Q: The target is large ribosomal subunit protein uL24 from Methanobrevibacter: MSKQPRKQRKALYNAPAHTRGKHLNVTLSKELRADIGKRSLPIRSGDTVRVLRGDFDGHEGKVIDVNYSSYKVTIEEVTLAKPDGTTTFLPVDPSNLMIIDADLDDDRRIKNKGDS

The starting binder is a nanobody, numbered sequentially along its chain: QVQLQESGGGLVQPGGSLRLSCAASGRSIEYYRMGWFRQAPGKGREFVASINWNGGSTDYTDSVKGRFTISRDNAKNTMYLQMNNLKPEDTATYYCARRVRYRADNPEAGYGHWGQGTQVTVSS

Predicted structure:
């Protein structure tokens, strides 16, 4: 009838969510480029972005989450209404975003002279 | 963390000149916008001038345009403010600061790591 021992898997151990070296670079506004001399930065939660394409073209909002598995970004008020009346965040491709406001007080975010 | 230290203030007569220095330690200023601010007694801190990472873009408050020149030497990790034709209304404590957050709606905001200040007094 019913049985068994269940085989133990190592799925309980996870690699760190933010693995070393992973980041999603997003282009900077012209003004921000002039400020720090970089054309792009790795996007982070808390940045403010402008959406460059699609139904939310021109929308500006704060980044809520960066998904490094799917390579998608979720943004304040960039949502879809579901048939059941709830809303969900629309995942946005980083290539459709531009950073307009950013935290610059993390030295690891601002790299060596000459990285482009 | 970056630490900023101002120097070069003093007492000068109207029409005189001073050169302020802002020496940075602990971190290079190379990729950061830097700014000078001042605060007269009984007043709020006000923006004076700023300079982008390589010196290619500068901004000045209207009252100092043509008299003050901001510059930087990234190899020495230092920023400067040359103040010419000084007036009594330039009397203040002068502070340097580094950009810590870019704000598109207020480009004169988002500075931090303030130095301790240097006093400039313009008096006959």
């Amino acid at each position: 009838m019913s049985k068994q021992p269940r085989k133990q898997r190592k799925a309980l151990y996870n690699a760190p969510a933010h693995t070393r070296g992973k980041h999603l670079n997003v282009t900077l506004s012209k003004e921000l480029r002039a400020d720090i001399g970089k054309r792009s930065l790795p996007i982070r939660s808390g940045d403010t972005v402008r959406v460059l394409r699609g139904d939310f073209d021109g929308h500006e909002g704060k980044v809520i989450d960066v998904n490094y598995s799917s390579y998608k970004v979720t943004i304040e008020e960039v949502t879809l209404a579901k048939p059941d009346g709830t809303t969900t965040f629309l995942p946005v491709d980083p290539s459709n975003l531009m950073i307009i406001d950013a935290d610059l007080d993390d030295d690891r975010r601002i790299k060596n002279k000459g990285d482009s | 963390q970056v630490q900023l230290q101002e120097s070069g203030g003093g007492l000068v007569q109207p029409g005189g000149s001073l050169r302020l220095s802002c020496a940075a330690s602990g971190r290079s200023i190379e990729y950061y916008r830097m700014g000078w601010f001042r605060q007269a007694p009984g007043k709020g801190r006000e923006f004076v001038a700023s300079i982008n990472w390589n010196g290619g873009s500068t901004d000045y408050t209207d009252s100092v345009k043509g008299r003050f020149t901001i510059s930087r030497d990234n190899a020495k990790n230092t920023m400067y403010l040359q103040m010419n034709n000084l007036k009594p209304e330039d009397t203040a404590t002068y502070y340097c600061a580094r950009r810590v957050r870019y704000r598109a709606d207020n480009p004169e905001a988002g500075y931090g790591h303030w130095g301790q200040g240097t006093q400039v007094t313009v008096s006959s």

A: All structures and effects here are computed predictions, judged at the binding interface, rather than measurements.

Q: The first round puts tyrosine in place of the binder's Arg99, a CDR3 residue that forms a salt bridge with target Asp35. What happens?

A: It ranks far lower than the start, which remains the working design. The tyrosine rests against target Leu104, and the salt bridge is gone. Acidic Asp35 probably needs a positive partner here, which a neutral ring cannot supply.

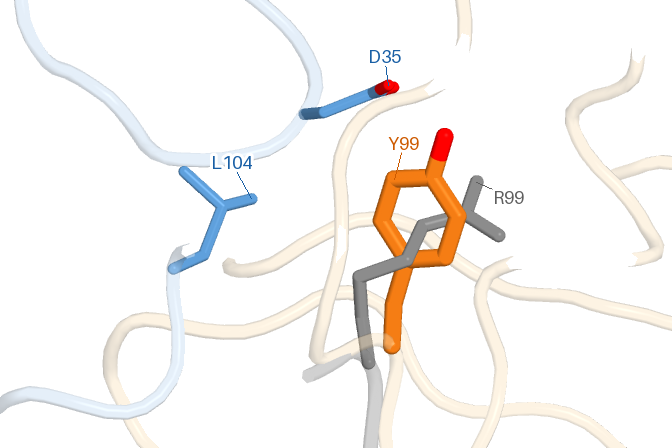
Tyrosine (orange) in place of Arg99 (gray), with target Asp35 and Leu104 (blue). Here and below, any dashes link polar atoms that lie close in one sampled model; some don't hold up in repeat predictions, and the text doesn't count them.

Q: What about proline in place of Tyr102? This CDR3 tyrosine lies against target Glu31, Leu32 and Asp35, and shares a backbone hydrogen bond with target Ala102.

A: The two rank about level, so tyrosine stays. Proline loses that bond but touches target Leu32 and Leu104, and this nonpolar contact may compensate.

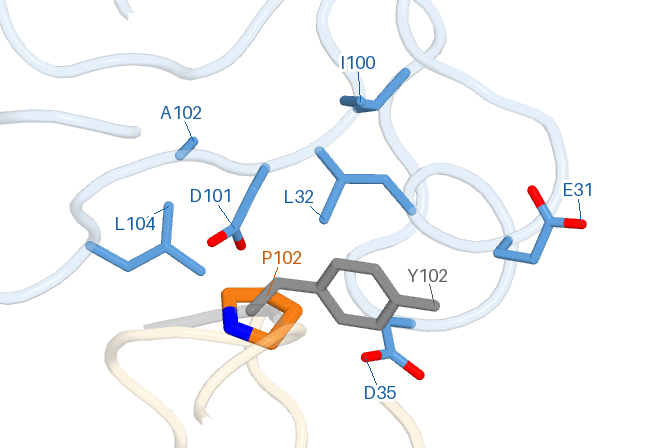
Proline in place of Tyr102, with target Glu31, Leu32, Asp35, Ala102 and Leu104.

Q: In CDR1, Tyr31 touches target Lys38, Ile110 and Asn112. How does asparagine fare in its place?

A: It outperforms the start in silico and becomes the working design. Asn31 keeps the Ile110 contact and hydrogen-bonds to the backbone of target Ile36. A small polar side chain seems to fit here better than a bulky ring.

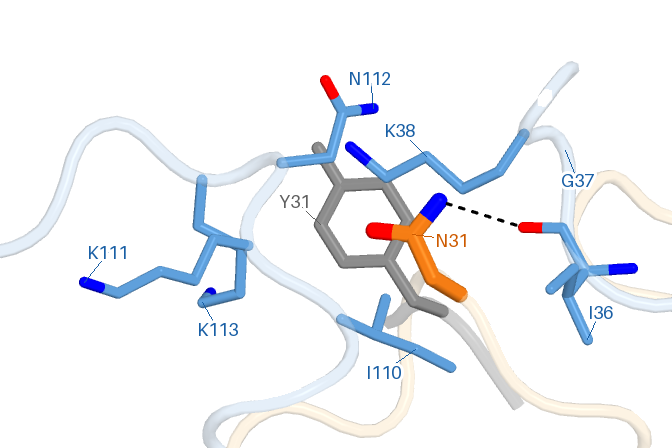
Asparagine in place of Tyr31, with target Ile36, Lys38, Ile110 and Asn112.

Q: And alanine in place of Gly56, a CDR2 residue with no lasting target contact?

A: The ranking hardly moves, and glycine stays. Alanine finds no stable contact either, so the position appears to lie outside the interface.

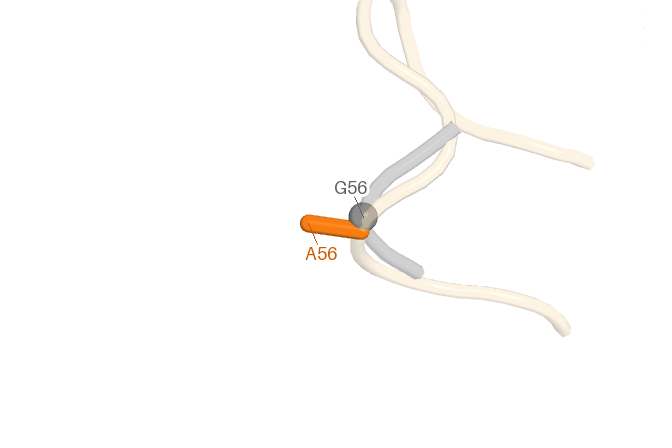
Alanine in place of Gly56, with no target residue near enough to show.

Q: What does lysine do in place of Arg103, which only grazes target Asp101 from CDR3?

A: It scores level with the working design and is not kept. Lysine grazes the same residue, plausibly because it is also long and positive.

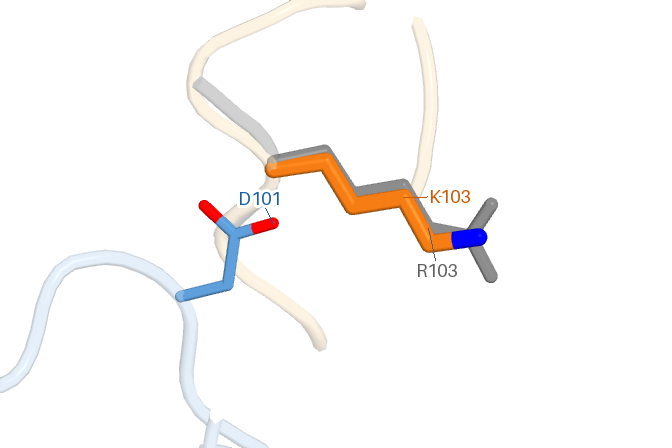
Lysine in place of Arg103, with target Asp101.

Q: Next come valine in place of Asn52 and valine in place of Tyr102. Asn52, in CDR2, hydrogen-bonds to the backbone of target Ala34 and touches Asp35. Tyr102 has its earlier contacts plus target Ile100. How does the pair do?

A: It ranks lower and is dropped. Val52 only brushes target Ala34 and Asp35, while Val102 keeps the backbone bond but no longer reaches target Glu31 or Ile100. Either loss could contribute, so neither substitution can be singled out.

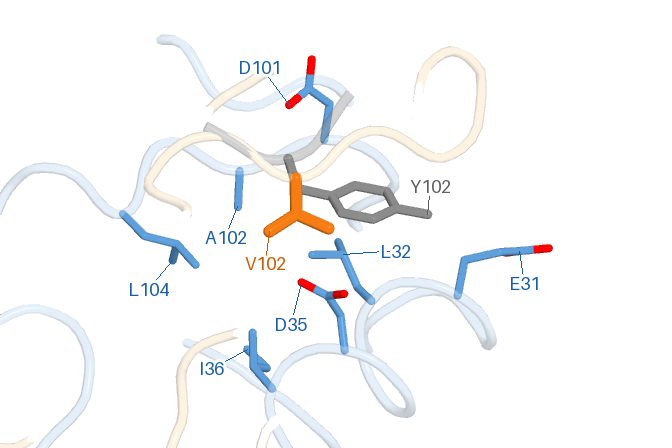
Valine in place of Tyr102, with target Glu31, Leu32, Asp35 and Ala102.

Q: What about leucine alone in place of Asn52, beside target Ala34 and Asp35?

A: It ranks about the same, so asparagine remains. Leucine settles against target Ile36 and Gly37, while binder Asn31 and Trp53 lose their hydrogen bonds to that stretch. The new packing, with new CDR1 bonds to target Asn112 and Asp107, may offset those losses.

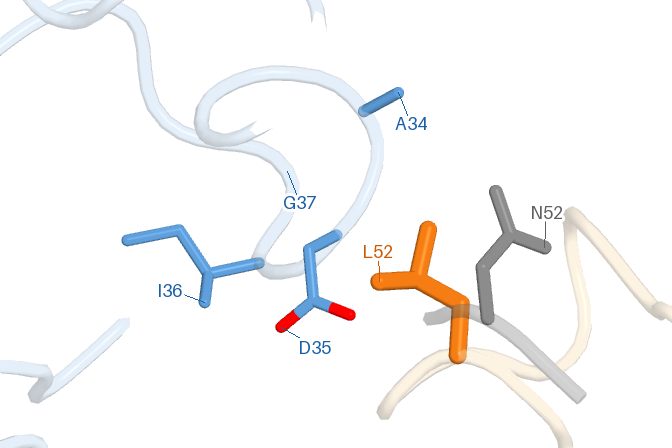
Leucine in place of Asn52, with target Ala34, Asp35, Ile36 and Gly37.

Q: CDR3's Arg101 hydrogen-bonds to the backbone of target Gly46 and touches Ala102 and Asp103. What follows from glutamate in its place?

A: The design holds its rank, and arginine is retained. Glutamate merely skims target Ala102, Asp103 and Leu104. Since even a charge reversal is tolerated, the arginine's contacts probably add little.

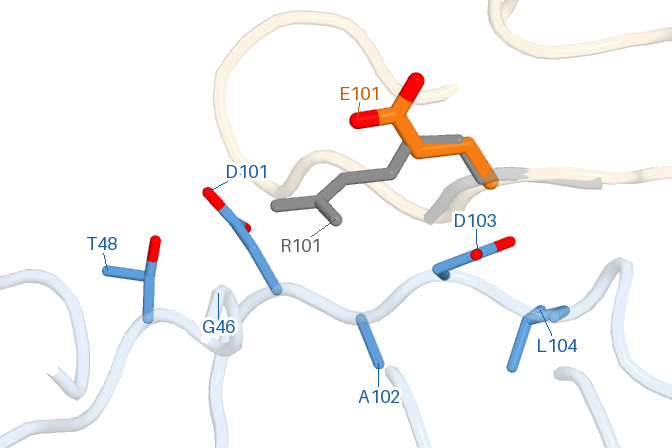
Glutamate in place of Arg101, with target Gly46, Ala102, Asp103 and Leu104.

Q: And phenylalanine in place of Val100? This CDR3 valine pairs its backbone with those of target Leu104 and Asp105, and leans on Asp105.

A: That underperforms in silico and is set aside. Phenylalanine still touches Asp105 but keeps only the backbone bond to Leu104. Its bulk may disturb the close fit between the chains.

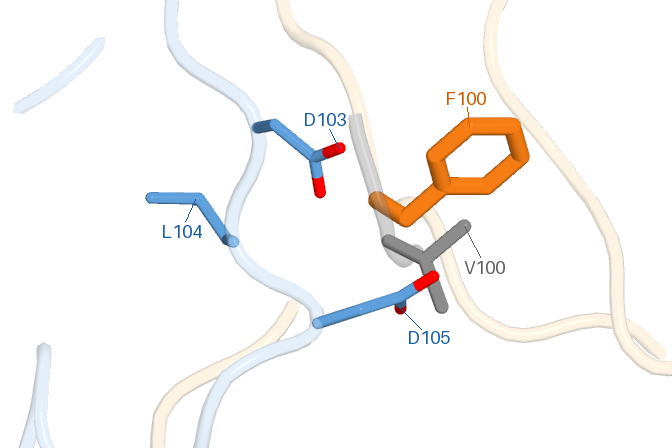
Phenylalanine in place of Val100, with target Asp103, Leu104 and Asp105.

Q: Tyr32, in CDR1, hydrogen-bonds to target Asp107 and touches Ile110. How does phenylalanine do in its place?

A: It scores about even, leaving the working design unchanged. The ring still meets Ile110, and the bond disappears with the hydroxyl, which suggests that bond is dispensable.

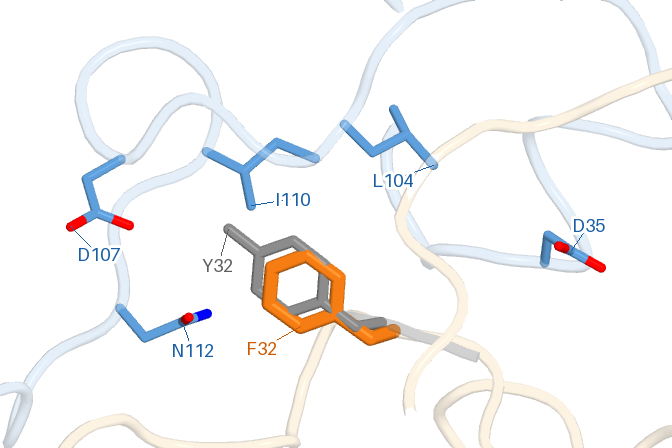
Phenylalanine in place of Tyr32, with target Asp107 and Ile110.

Q: What about serine in place of Asn31, which bonds to the backbone of target Ile36 and touches Ile110?

A: The two rank alike, and asparagine stays. Serine hydrogen-bonds to target Asn112 instead. Being small and polar may matter more here than having a particular partner.

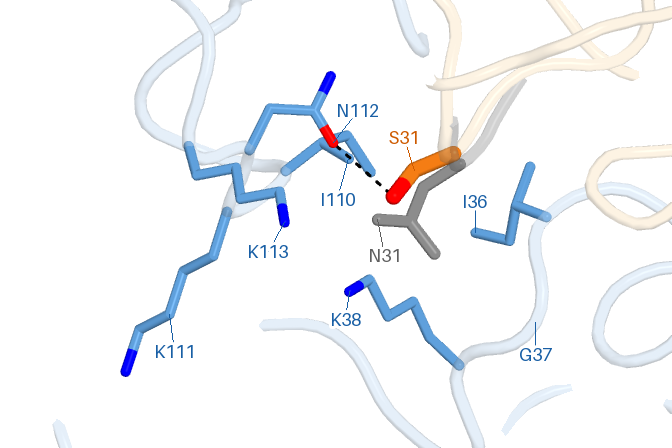
Serine in place of Asn31, with target Ile36, Ile110 and Asn112.

Q: And proline in place of Val100, where the binder's backbone pairs with target Leu104 and Asp105?

A: It scores far below the working design and is discarded. The prediction gives no reliable bound arrangement, so there are no new contacts to describe. Proline lacks a backbone NH and restricts the chain's shape, which probably prevents the pairing.

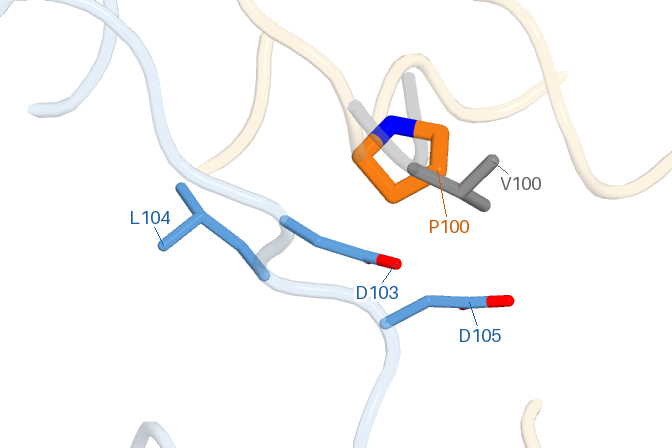
Proline in place of Val100, with target Asp103, Leu104 and Asp105.

Q: Binder Tyr102 still meets target Glu31, Leu32, Asp35 and Ile100, with a backbone bond to Ala102. What does asparagine do in its place?

A: It ranks higher and joins Asn31 in the working design. Asn102 hydrogen-bonds to the backbone of target Ile100, and both touches target Asp101 and bonds to it through its own backbone. A short amide may suit the polar groups along this target strand.

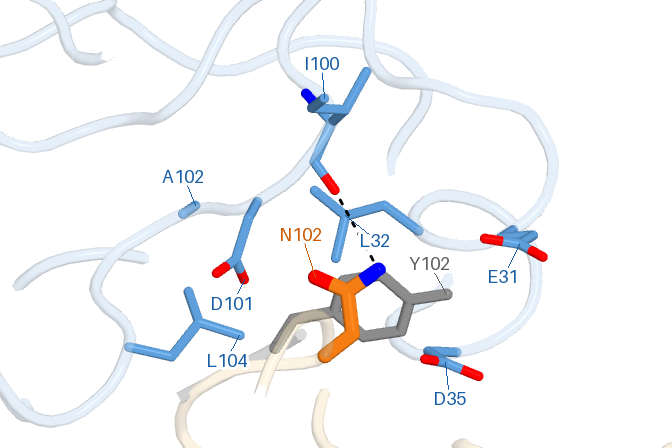
Asparagine in place of Tyr102, with target Leu32, Asp35, Ile100 and Asp101.

Q: What if tyrosine returns in place of Asn31, which now bonds to target Ile36 and touches Lys38 and Ile110?

A: The design ranks lower, so Asn31 stays. Tyrosine touches Lys38 and Ile110 but makes no hydrogen bond, again suggesting that a small polar residue fits better.

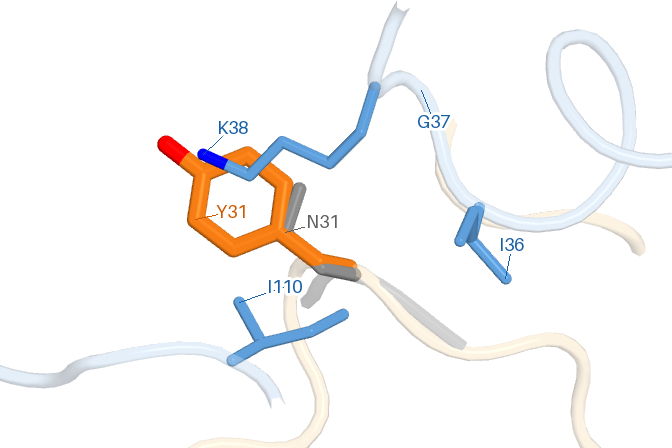
Tyrosine in place of Asn31, with target Ile36, Lys38 and Ile110.

Q: This round combines phenylalanine in place of Val100 with glycine in place of His113, both in CDR3. Val100 now bonds to target Leu104's backbone and touches Leu104 and Asp105. His113 hydrogen-bonds to target Asp105's side chain and backbone. What is the result?

A: The pair underperforms heavily in silico and is dropped. Phe100 keeps the valine's contacts, whereas Gly113 has no lasting hold on the target. Losing the histidine's bonds is a plausible cause, but phenylalanine alone also lowers an earlier design's rank, so both may contribute.

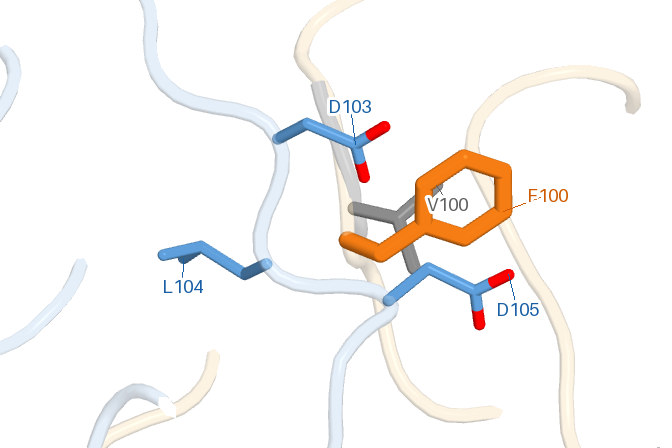
Phenylalanine in place of Val100, with target Asp103, Leu104 and Asp105.

Q: How about serine in place of Asn102, which bonds to target Ile100 and Asp101?

A: There is no real change in rank, and asparagine is kept. Serine bonds to Asp101 through both backbone and side chain, perhaps making up for the lost bond to Ile100.

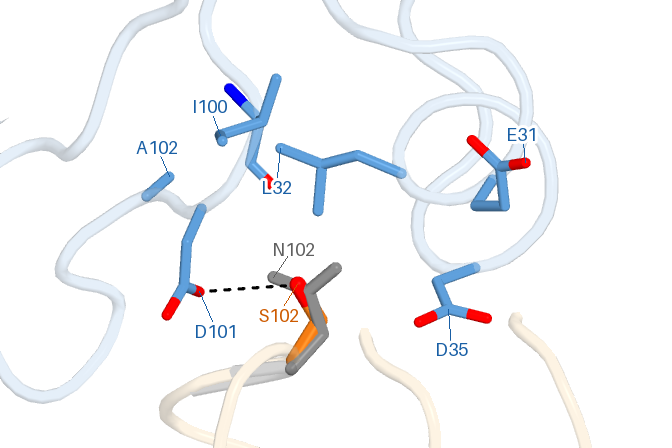
Serine in place of Asn102, with target Ile100 and Asp101.

Q: And lysine in place of Asn31, with its bond to target Ile36 and contacts with Lys38 and Ile110?

A: It ranks far lower and is not carried forward. Lysine lies against target Ile110 and Asn112 without the hydrogen bond. It is probably too long for this spot, and target Lys38 may repel its charge.

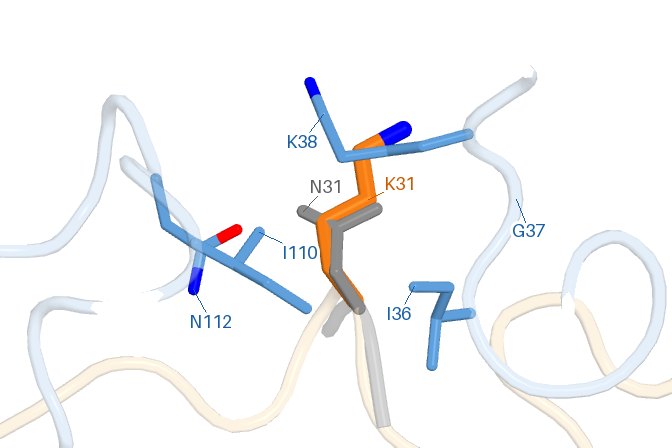
Lysine in place of Asn31, with target Ile36, Lys38, Ile110 and Asn112.

Q: Now take tyrosine in place of Asn102 together with glutamate in place of Ala109. Asn102 bonds to target Ile100 and Asp101, while Ala109, also in CDR3, has no stable target contact. How do they fare?

A: Together they score above the working design, and both are kept. Tyr102 touches target Glu31, Leu32, Asp35 and Asp101, hydrogen-bonding to the latter two, and binder Arg99 gains a salt bridge to Glu31. Glu109 makes no stable contact. Yet it is the only difference from the lower-ranked design of round three, which indirectly points to a benefit that its own contacts do not explain.

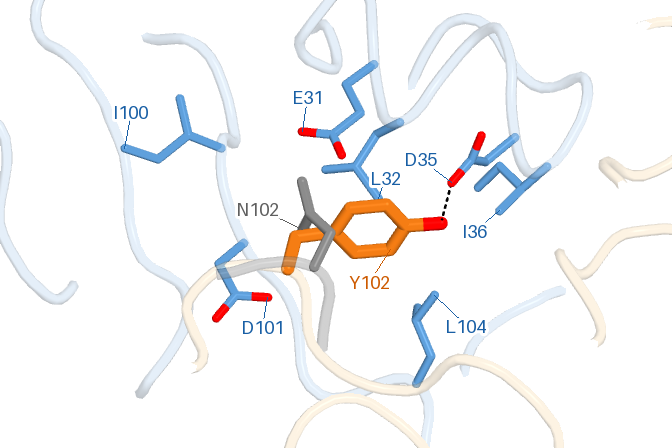
Tyrosine in place of Asn102, with target Glu31, Leu32, Asp35 and Asp101.

Q: In this design, binder Tyr32 touches only target Ile110. What does phenylalanine do in its place now?

A: It ranks about level, so tyrosine stays. Phenylalanine touches target Leu104 as well as Ile110, and either ring seems adequate for this nonpolar patch.

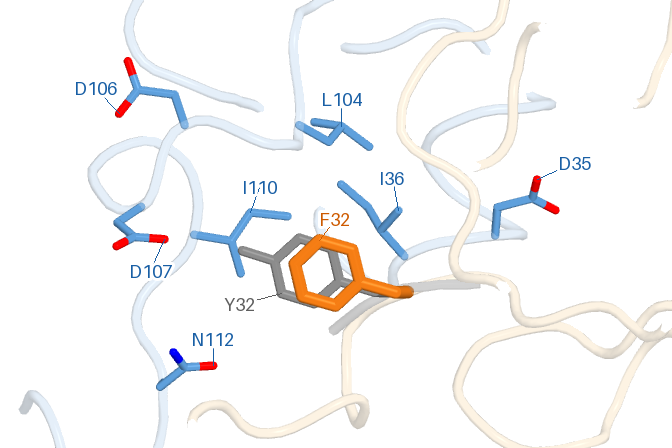
Phenylalanine in place of Tyr32, with target Leu104, Asp107 and Ile110.

Q: Which design is best overall?

A: The one from round eighteen, which ranks far higher than the start and has a confidently predicted interface. With position 102 back to tyrosine, its only substitutions are asparagine in place of Tyr31 and glutamate in place of Ala109.

Its sequence is: QVQLQESGGGLVQPGGSLRLSCAASGRSIENYRMGWFRQAPGKGREFVASINWNGGSTDYTDSVKGRFTISRDNAKNTMYLQMNNLKPEDTATYYCARRVRYRADNPEEGYGHWGQGTQVTVSS

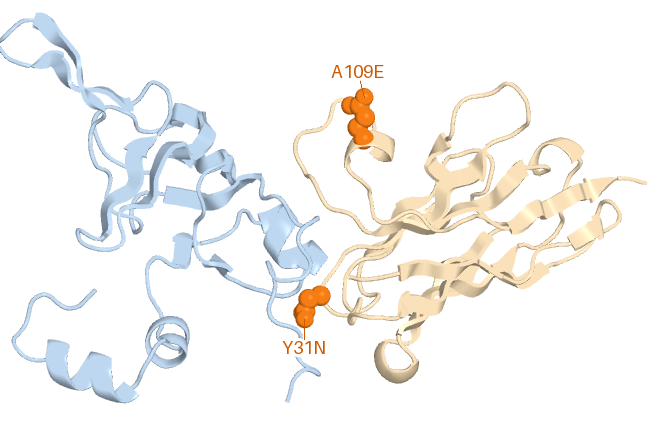
The final complex, with the target pale blue, the binder pale orange and the changed side chains, Asn31 and Glu109, as orange spheres.

Q: What does this target want from a binder?

A: The predictions favor positive and hydrogen-bonding partners for its acidic residues. Binder Arg33 and Arg99 meet the target helix at Asp35, with Arg99 also reaching Glu31, while binder Arg98 and His113 meet the target loop at Asp107 and Asp105. Valine at binder position 100 supports backbone pairing with target Leu104.

They also favor a small polar side chain at binder position 31 and, on indirect evidence, glutamate at 109. Position 32 accepts tyrosine or phenylalanine, and 52 accepts asparagine or leucine. Position 102 can use tyrosine against the target helix or a small polar residue along the neighboring strand. The substitutions tried at 56, 101 and 103 make little difference.

For predicted binding, the things to avoid are tyrosine in place of Arg99, proline or a bulky ring at 100, and long or bulky residues at 31, especially lysine. Glycine at 113 and valines at 52 and 102 also warrant caution, though that evidence comes only from paired substitutions.